The target is a bacterial response regulator, or possibly one domain of it.

Target sequence: MTLGSQRRALIVEDEYLFAMSLAVDMQALGFDTCDVAANAQDAFLQAMENLPDIVLMDVNLEGGREGIEAARWLREVGDVPVVFVTAYTDRDTVERIHEQVPDAPVIAKTLYRERLPSVVAAVQASW

Starting nanobody, numbered sequentially along the chain: QVQLVESVGGLVQPGDSLRLSCAASGPNFNWPLIAWFRQVPGKEREFVSHILPGDETNYADSVEGRFTISRDSAKRTVYLQMNTLAPEDTAAYYCAASLLLVDNLRPVEVYSSWGQGTLVTVSS

All structures and binding effects here are computational estimates that experiments would have to confirm.

What happens when the binder changes N to K at position 28, E to F at 56 and S to G at 112?

The modelled interaction gets much weaker, with no reliable pose. In the starting design, N28 in CDR1 rests against target D103, E56 in CDR2 forms a salt bridge with target R115 close to target E114, and S112 in CDR3 grazes target H98. Phenylalanine cannot make that salt bridge, which may matter, but no single substitution can be blamed.

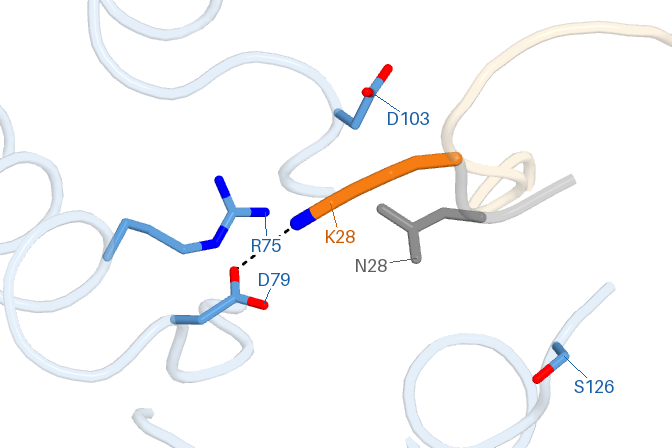
N to K at 28 near target R75, D79, D103 and S126, with the old side chain gray, the new one orange and target residues blue. The close-ups each come from a single predicted structure, whose polar contacts are dashed; only those that persist from model to model count as bonds in the text.

How does the starting design respond to N to K at position 28 alone?

This substitution is predicted to improve binding, and it enters the running best. Where asparagine lay against target D103, the longer, positive lysine forms a salt bridge with target D79 and packs against target W127. The charge pairing probably explains the gain, and the previous loss evidently needed one or both of the other substitutions.

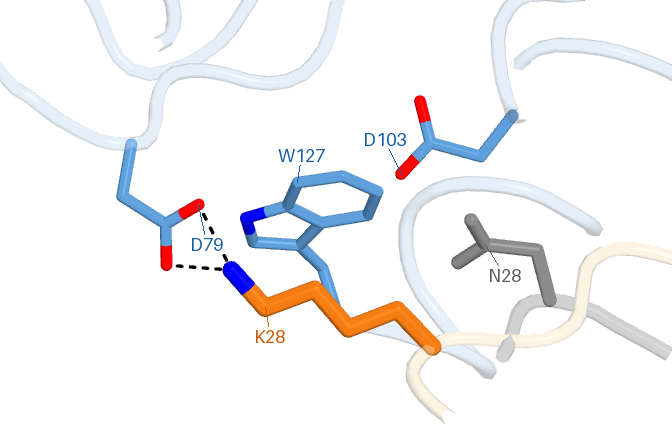
N to K at 28 near target D79, D103 and W127, with the old binder overlaid on the new pose.

What follows from N to S at position 30, L to R at 99, V to L at 102 and E to D at 109?

By the model, this variant is far less likely to bind, and its placement is uncertain. Binder N30 and E109 had only marginal contacts, while binder V102 leaned on target T89. Binder L99 in CDR3 lay across target D103, A104 and P105 and made a backbone hydrogen bond with target V106. A charged arginine may suit that partly nonpolar patch poorly.

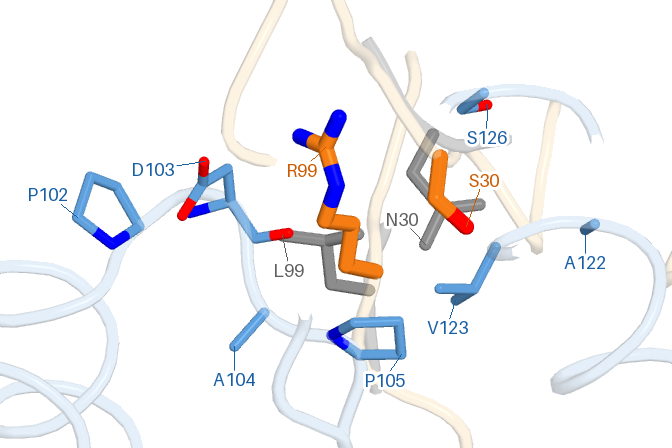
L to R at 99 and N to S at 30, with target P102 to P105, A122, V123 and S126.

What is the effect of G to D at position 54, L to Y at 99 and L to W at 101?

The combination is predicted to be roughly neutral, so the running best stands. Binder D54 in CDR2 packs against target S118, which glycine only brushed. Y99 keeps its backbone bond and its contact with target D103 but leaves A104 and P105. W101 retains leucine's backbone bonds to target V106 and A108 and its packing on I107 and R115, and adds packing on V106 and V119. Elsewhere, binder V2 bonds to target D103, binder L52 leaves target R115, and binder P53 shifts from target S118 to A122. Gains and losses may cancel.

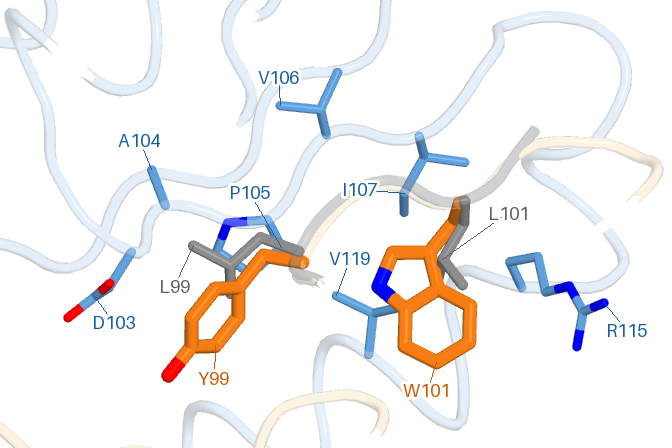
L to W at 101 and L to Y at 99, with target D103 to I107, R115 and V119.

How does the binder fare with G to T at position 54, L to V at 100 and L to R at 101?

These substitutions are predicted to impair binding severely, leaving no dependable pose. Binder L100 had nestled against target T89, V94 and V106, which the shorter valine may struggle to reach. Arginine at 101 would bring a positive charge beside target R115. Either could contribute, as could the threonine near target S118.

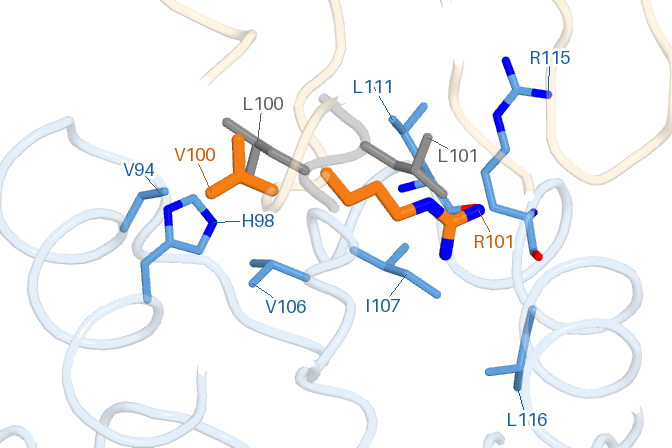
L to R at 101 and L to V at 100, overlaid on the earlier pose, with target V94, V106, I107 and R115.

What about L to G at position 52, L to I at 100 and E to D at 109?

The modelled interaction weakens sharply, and no convincing complex emerges. Glycine removes the binder side chain that lay against target R115. Isoleucine at 100 stays hydrophobic but branches nearer the backbone, so it may fit differently against target V94 and V106. Binder E109 had only skimmed target R91.

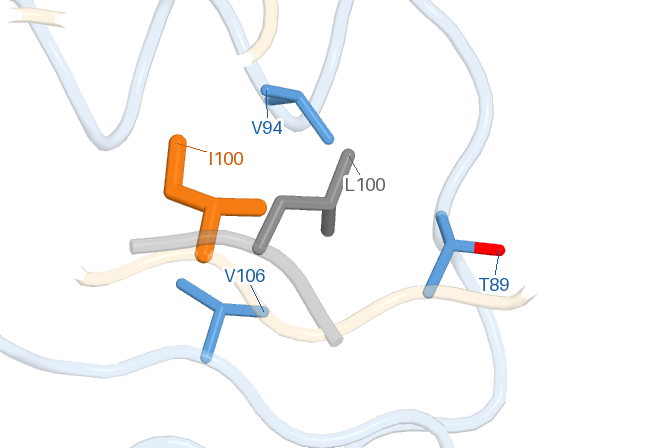
L to I at 100, with target T89, V94 and V106.

What comes of K to N at position 28, W to R at 31 and N to D at 104?

This round is predicted to be strongly deleterious. Reverting binder position 28 gives up the salt bridge with target D79, probably part of the cost. R31 gains packing against target A122, while binder position 104 has no lasting contact in either form. Binder A24 and N30 make new contacts, but binder E56 loses its salt bridge with target R115 and P53 its hydrogen bond to target S118.

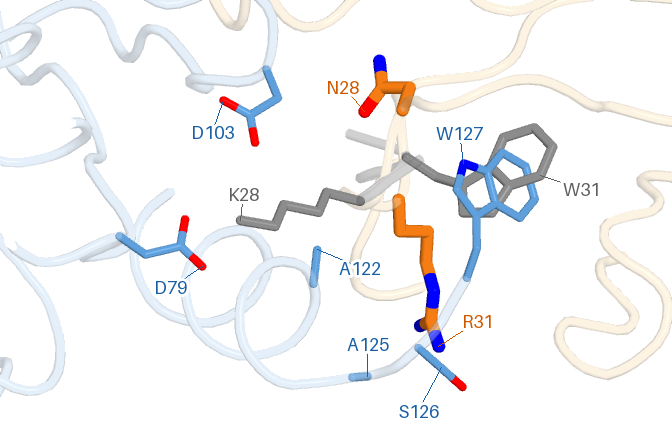
W to R at 31 and K to N at 28, with target D79, D103, A122 and W127.

What does the model make of L to W at position 99, L to Q at 100, L to V at 101 and S to V at 112?

It finds the variant much less likely to bind and cannot place it with confidence. Three consecutive binder leucines change together, including both that bond to the backbone of the target strand spanning V106 to A108. A bulkier, a polar and a shorter side chain plausibly spoil the fit, though their effects cannot be separated.

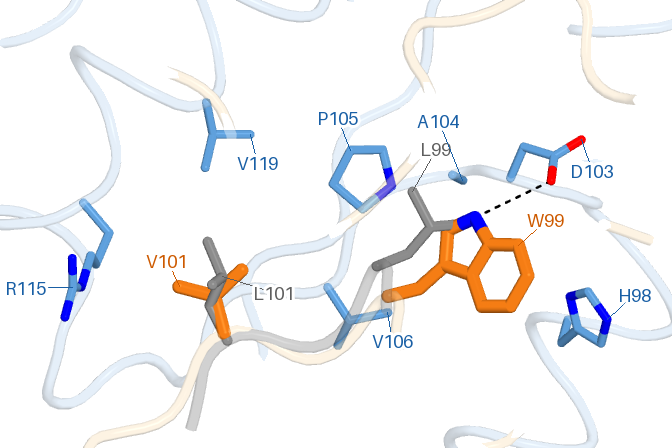
L to W at 99 and L to V at 101, with target D103 to V106, R115 and V119.

How do F to K at position 29, L to M at 101 and D to Q at 103 affect the design?

They are predicted to impair binding greatly. Binder M101 preserves leucine's contacts, and binder position 103 remains peripheral, near target L111. The clearest change is in CDR1, where F29 grazed target S126 and K29 now lies close to target R75. Repulsion between these positive charges is a possible cause.

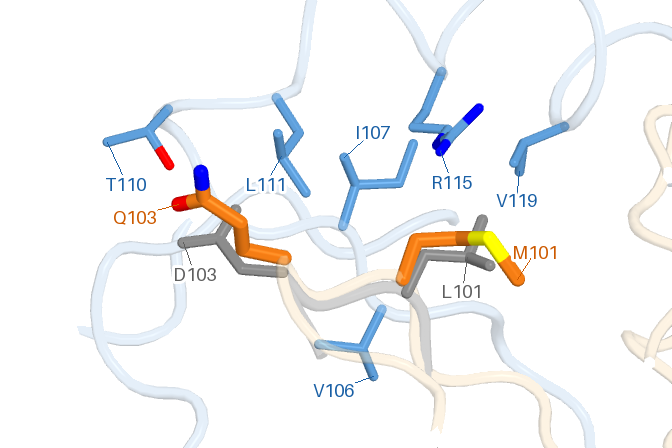
L to M at 101 and D to Q at 103, with target V106, I107, L111 and R115.

What does L to W at position 101 do by itself?

The modelled interaction gets far weaker. Tryptophan keeps leucine's contacts and reaches target V119, but binder L52 loses target R115 and P53 loses its hydrogen bond to target S118. The large ring may displace CDR2. Since the earlier W101 combination was predicted to be neutral, D54, Y99 or both apparently compensated there.

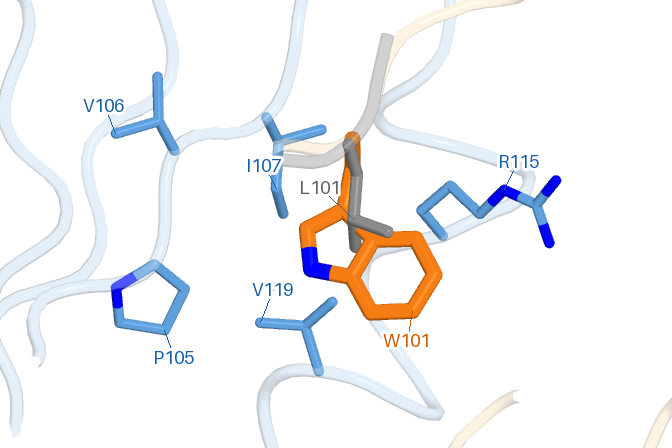
L to W at 101, with target P105, V106, I107, R115 and V119.

And what of N to R at position 30?

The substitution is predicted to be highly deleterious. Asparagine hardly met target A122 and S126, whereas arginine forms a salt bridge and a hydrogen bond with target D103 and packs against V123, S126 and W127. However, it also approaches target R75, and binder L52 loses target R115. Repulsion or a shifted fit may outweigh the added contacts.

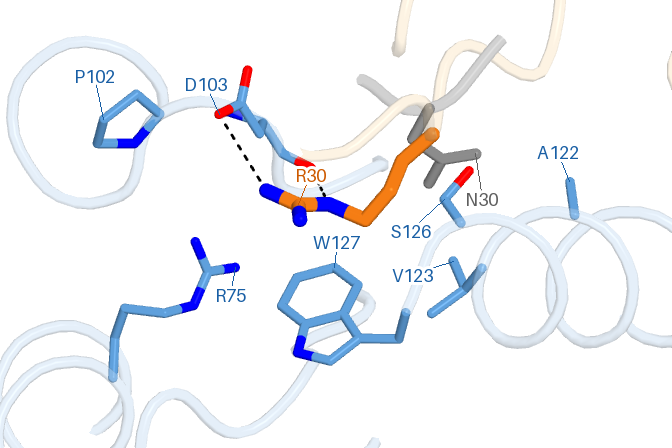
N to R at 30, with target R75, D103, V123, S126 and W127.

What results from K to M at position 28, F to Y at 29 and D to T at 103?

Binding becomes much less likely, by the model. Uncharged M28 rests on target S126, giving up the D79 salt bridge and the W127 contact. Binder Y29 packs against target R75 and D103, binder P27 also meets target D103, and binder T103 stays marginal. As with the reversion to asparagine, the missing charge at 28 is a reasonable suspect.

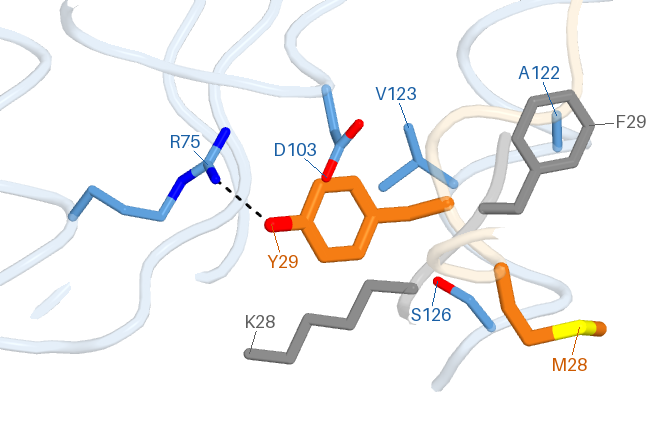
F to Y at 29 and K to M at 28 near target R75, D103 and S126, with the old binder overlaid on the new pose.

What happens with K to R at position 28, G to D at 54, L to Y at 99 and L to F at 101?

The set is predicted to be beneficial, and all four substitutions carry forward. Binder R28 keeps lysine's contacts, D54 packs against target S118, and Y99 covers target D103 and P105. F101 adds target V119 to leucine's contacts. Binder Q1 and V2 gain hydrogen bonds to target D103, although binder P53 leaves target S118. Phenylalanine may fill the site with less disturbance than tryptophan, since binder L52 stays on target R115, but R28 could also contribute.

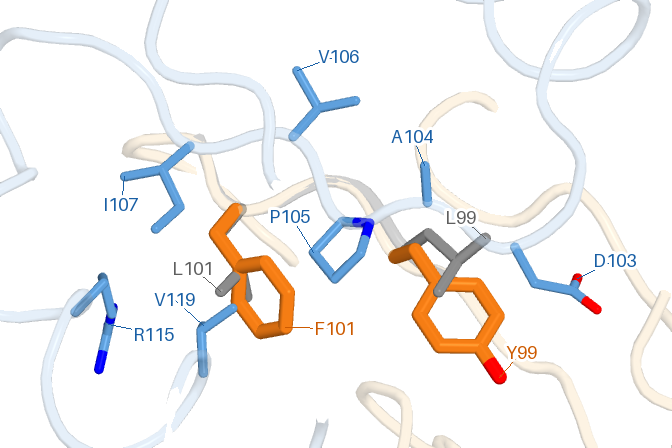
L to F at 101 and L to Y at 99, with target D103 to I107, R115 and V119.

How does this running best respond to L to M at position 52, D to G at 54 and Y to M at 99?

The modelled interaction gets weaker. Binder M52 still lies against target R115, and M99 keeps tyrosine's contacts while adding target A104. G54, however, scarcely reaches target S118, binder V2 loses its bond to target D103, and binder E56 its salt bridge with target R115. These losses may outweigh new contacts from binder N30 and F101.

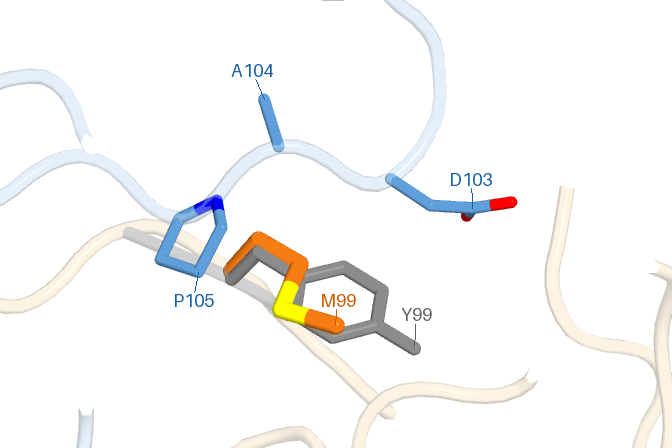
Y to M at 99, with target D103, A104 and P105.

What is the outcome of N to L at position 30, Y to F at 99 and Y to F at 111?

They are predicted to improve binding and join the running best. Binder L30 adds target P105 to asparagine's contact with V123, and F99 adds target A104. Binder position 111 makes no persistent contact either way. Binder P53 now packs against target S118 and A122, while Q1 and F29 lose hydrogen bonds and R28 leaves target W127 and nears R75. Better nonpolar packing around target P105 is a plausible explanation.

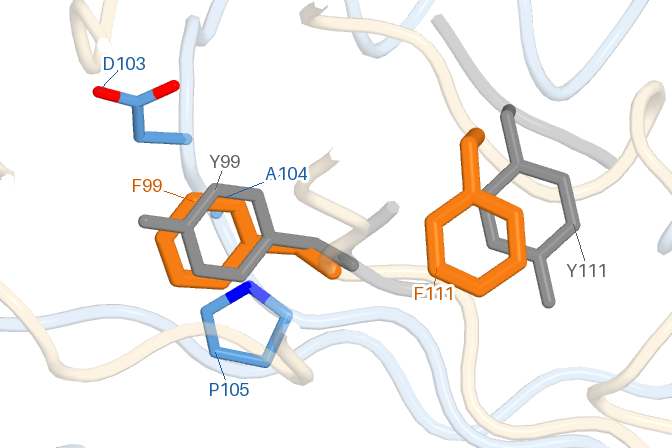
Y to F at 99 and at 111, with target D103, A104 and P105.

This design is the best overall, with a confidently modelled interface and much stronger predicted binding than the start. It carries R28, L30, D54, F99, F101 and F111.

Final sequence: QVQLVESVGGLVQPGDSLRLSCAASGPRFLWPLIAWFRQVPGKEREFVSHILPDDETNYADSVEGRFTISRDSAKRTVYLQMNTLAPEDTAAYYCAASFLFVDNLRPVEVFSSWGQGTLVTVSS

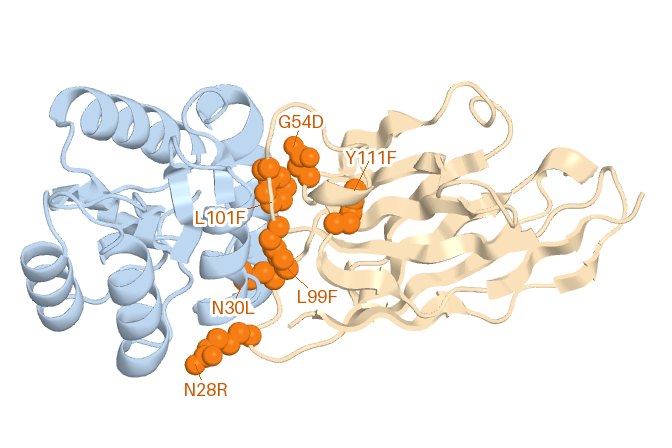
The final complex, with the target pale blue, the binder pale orange and the changed side chains as orange spheres.

The predictions favor a binder whose CDR3 pairs its backbone with target V106 and A108 and presents hydrophobic side chains: phenylalanine at 99 over target D103 to P105, leucine at 100 against V94 and V106, and phenylalanine at 101 against I107, R115 and V119. They also favor a positive residue at 28 to pair with target D79, leucine at 30 against P105 and V123, and aspartate at 54, which hydrogen-bonds to target S118 in the final model. Of these choices, only lysine at 28 shows a predicted gain in isolation.

The predictions argue against arginine at binder position 30 and against tryptophan alone at 101. With less certainty, because other substitutions came along, they also discourage losing the charge at 28, placing lysine at 29 near target R75, putting arginine at 99 or 101, and replacing L100.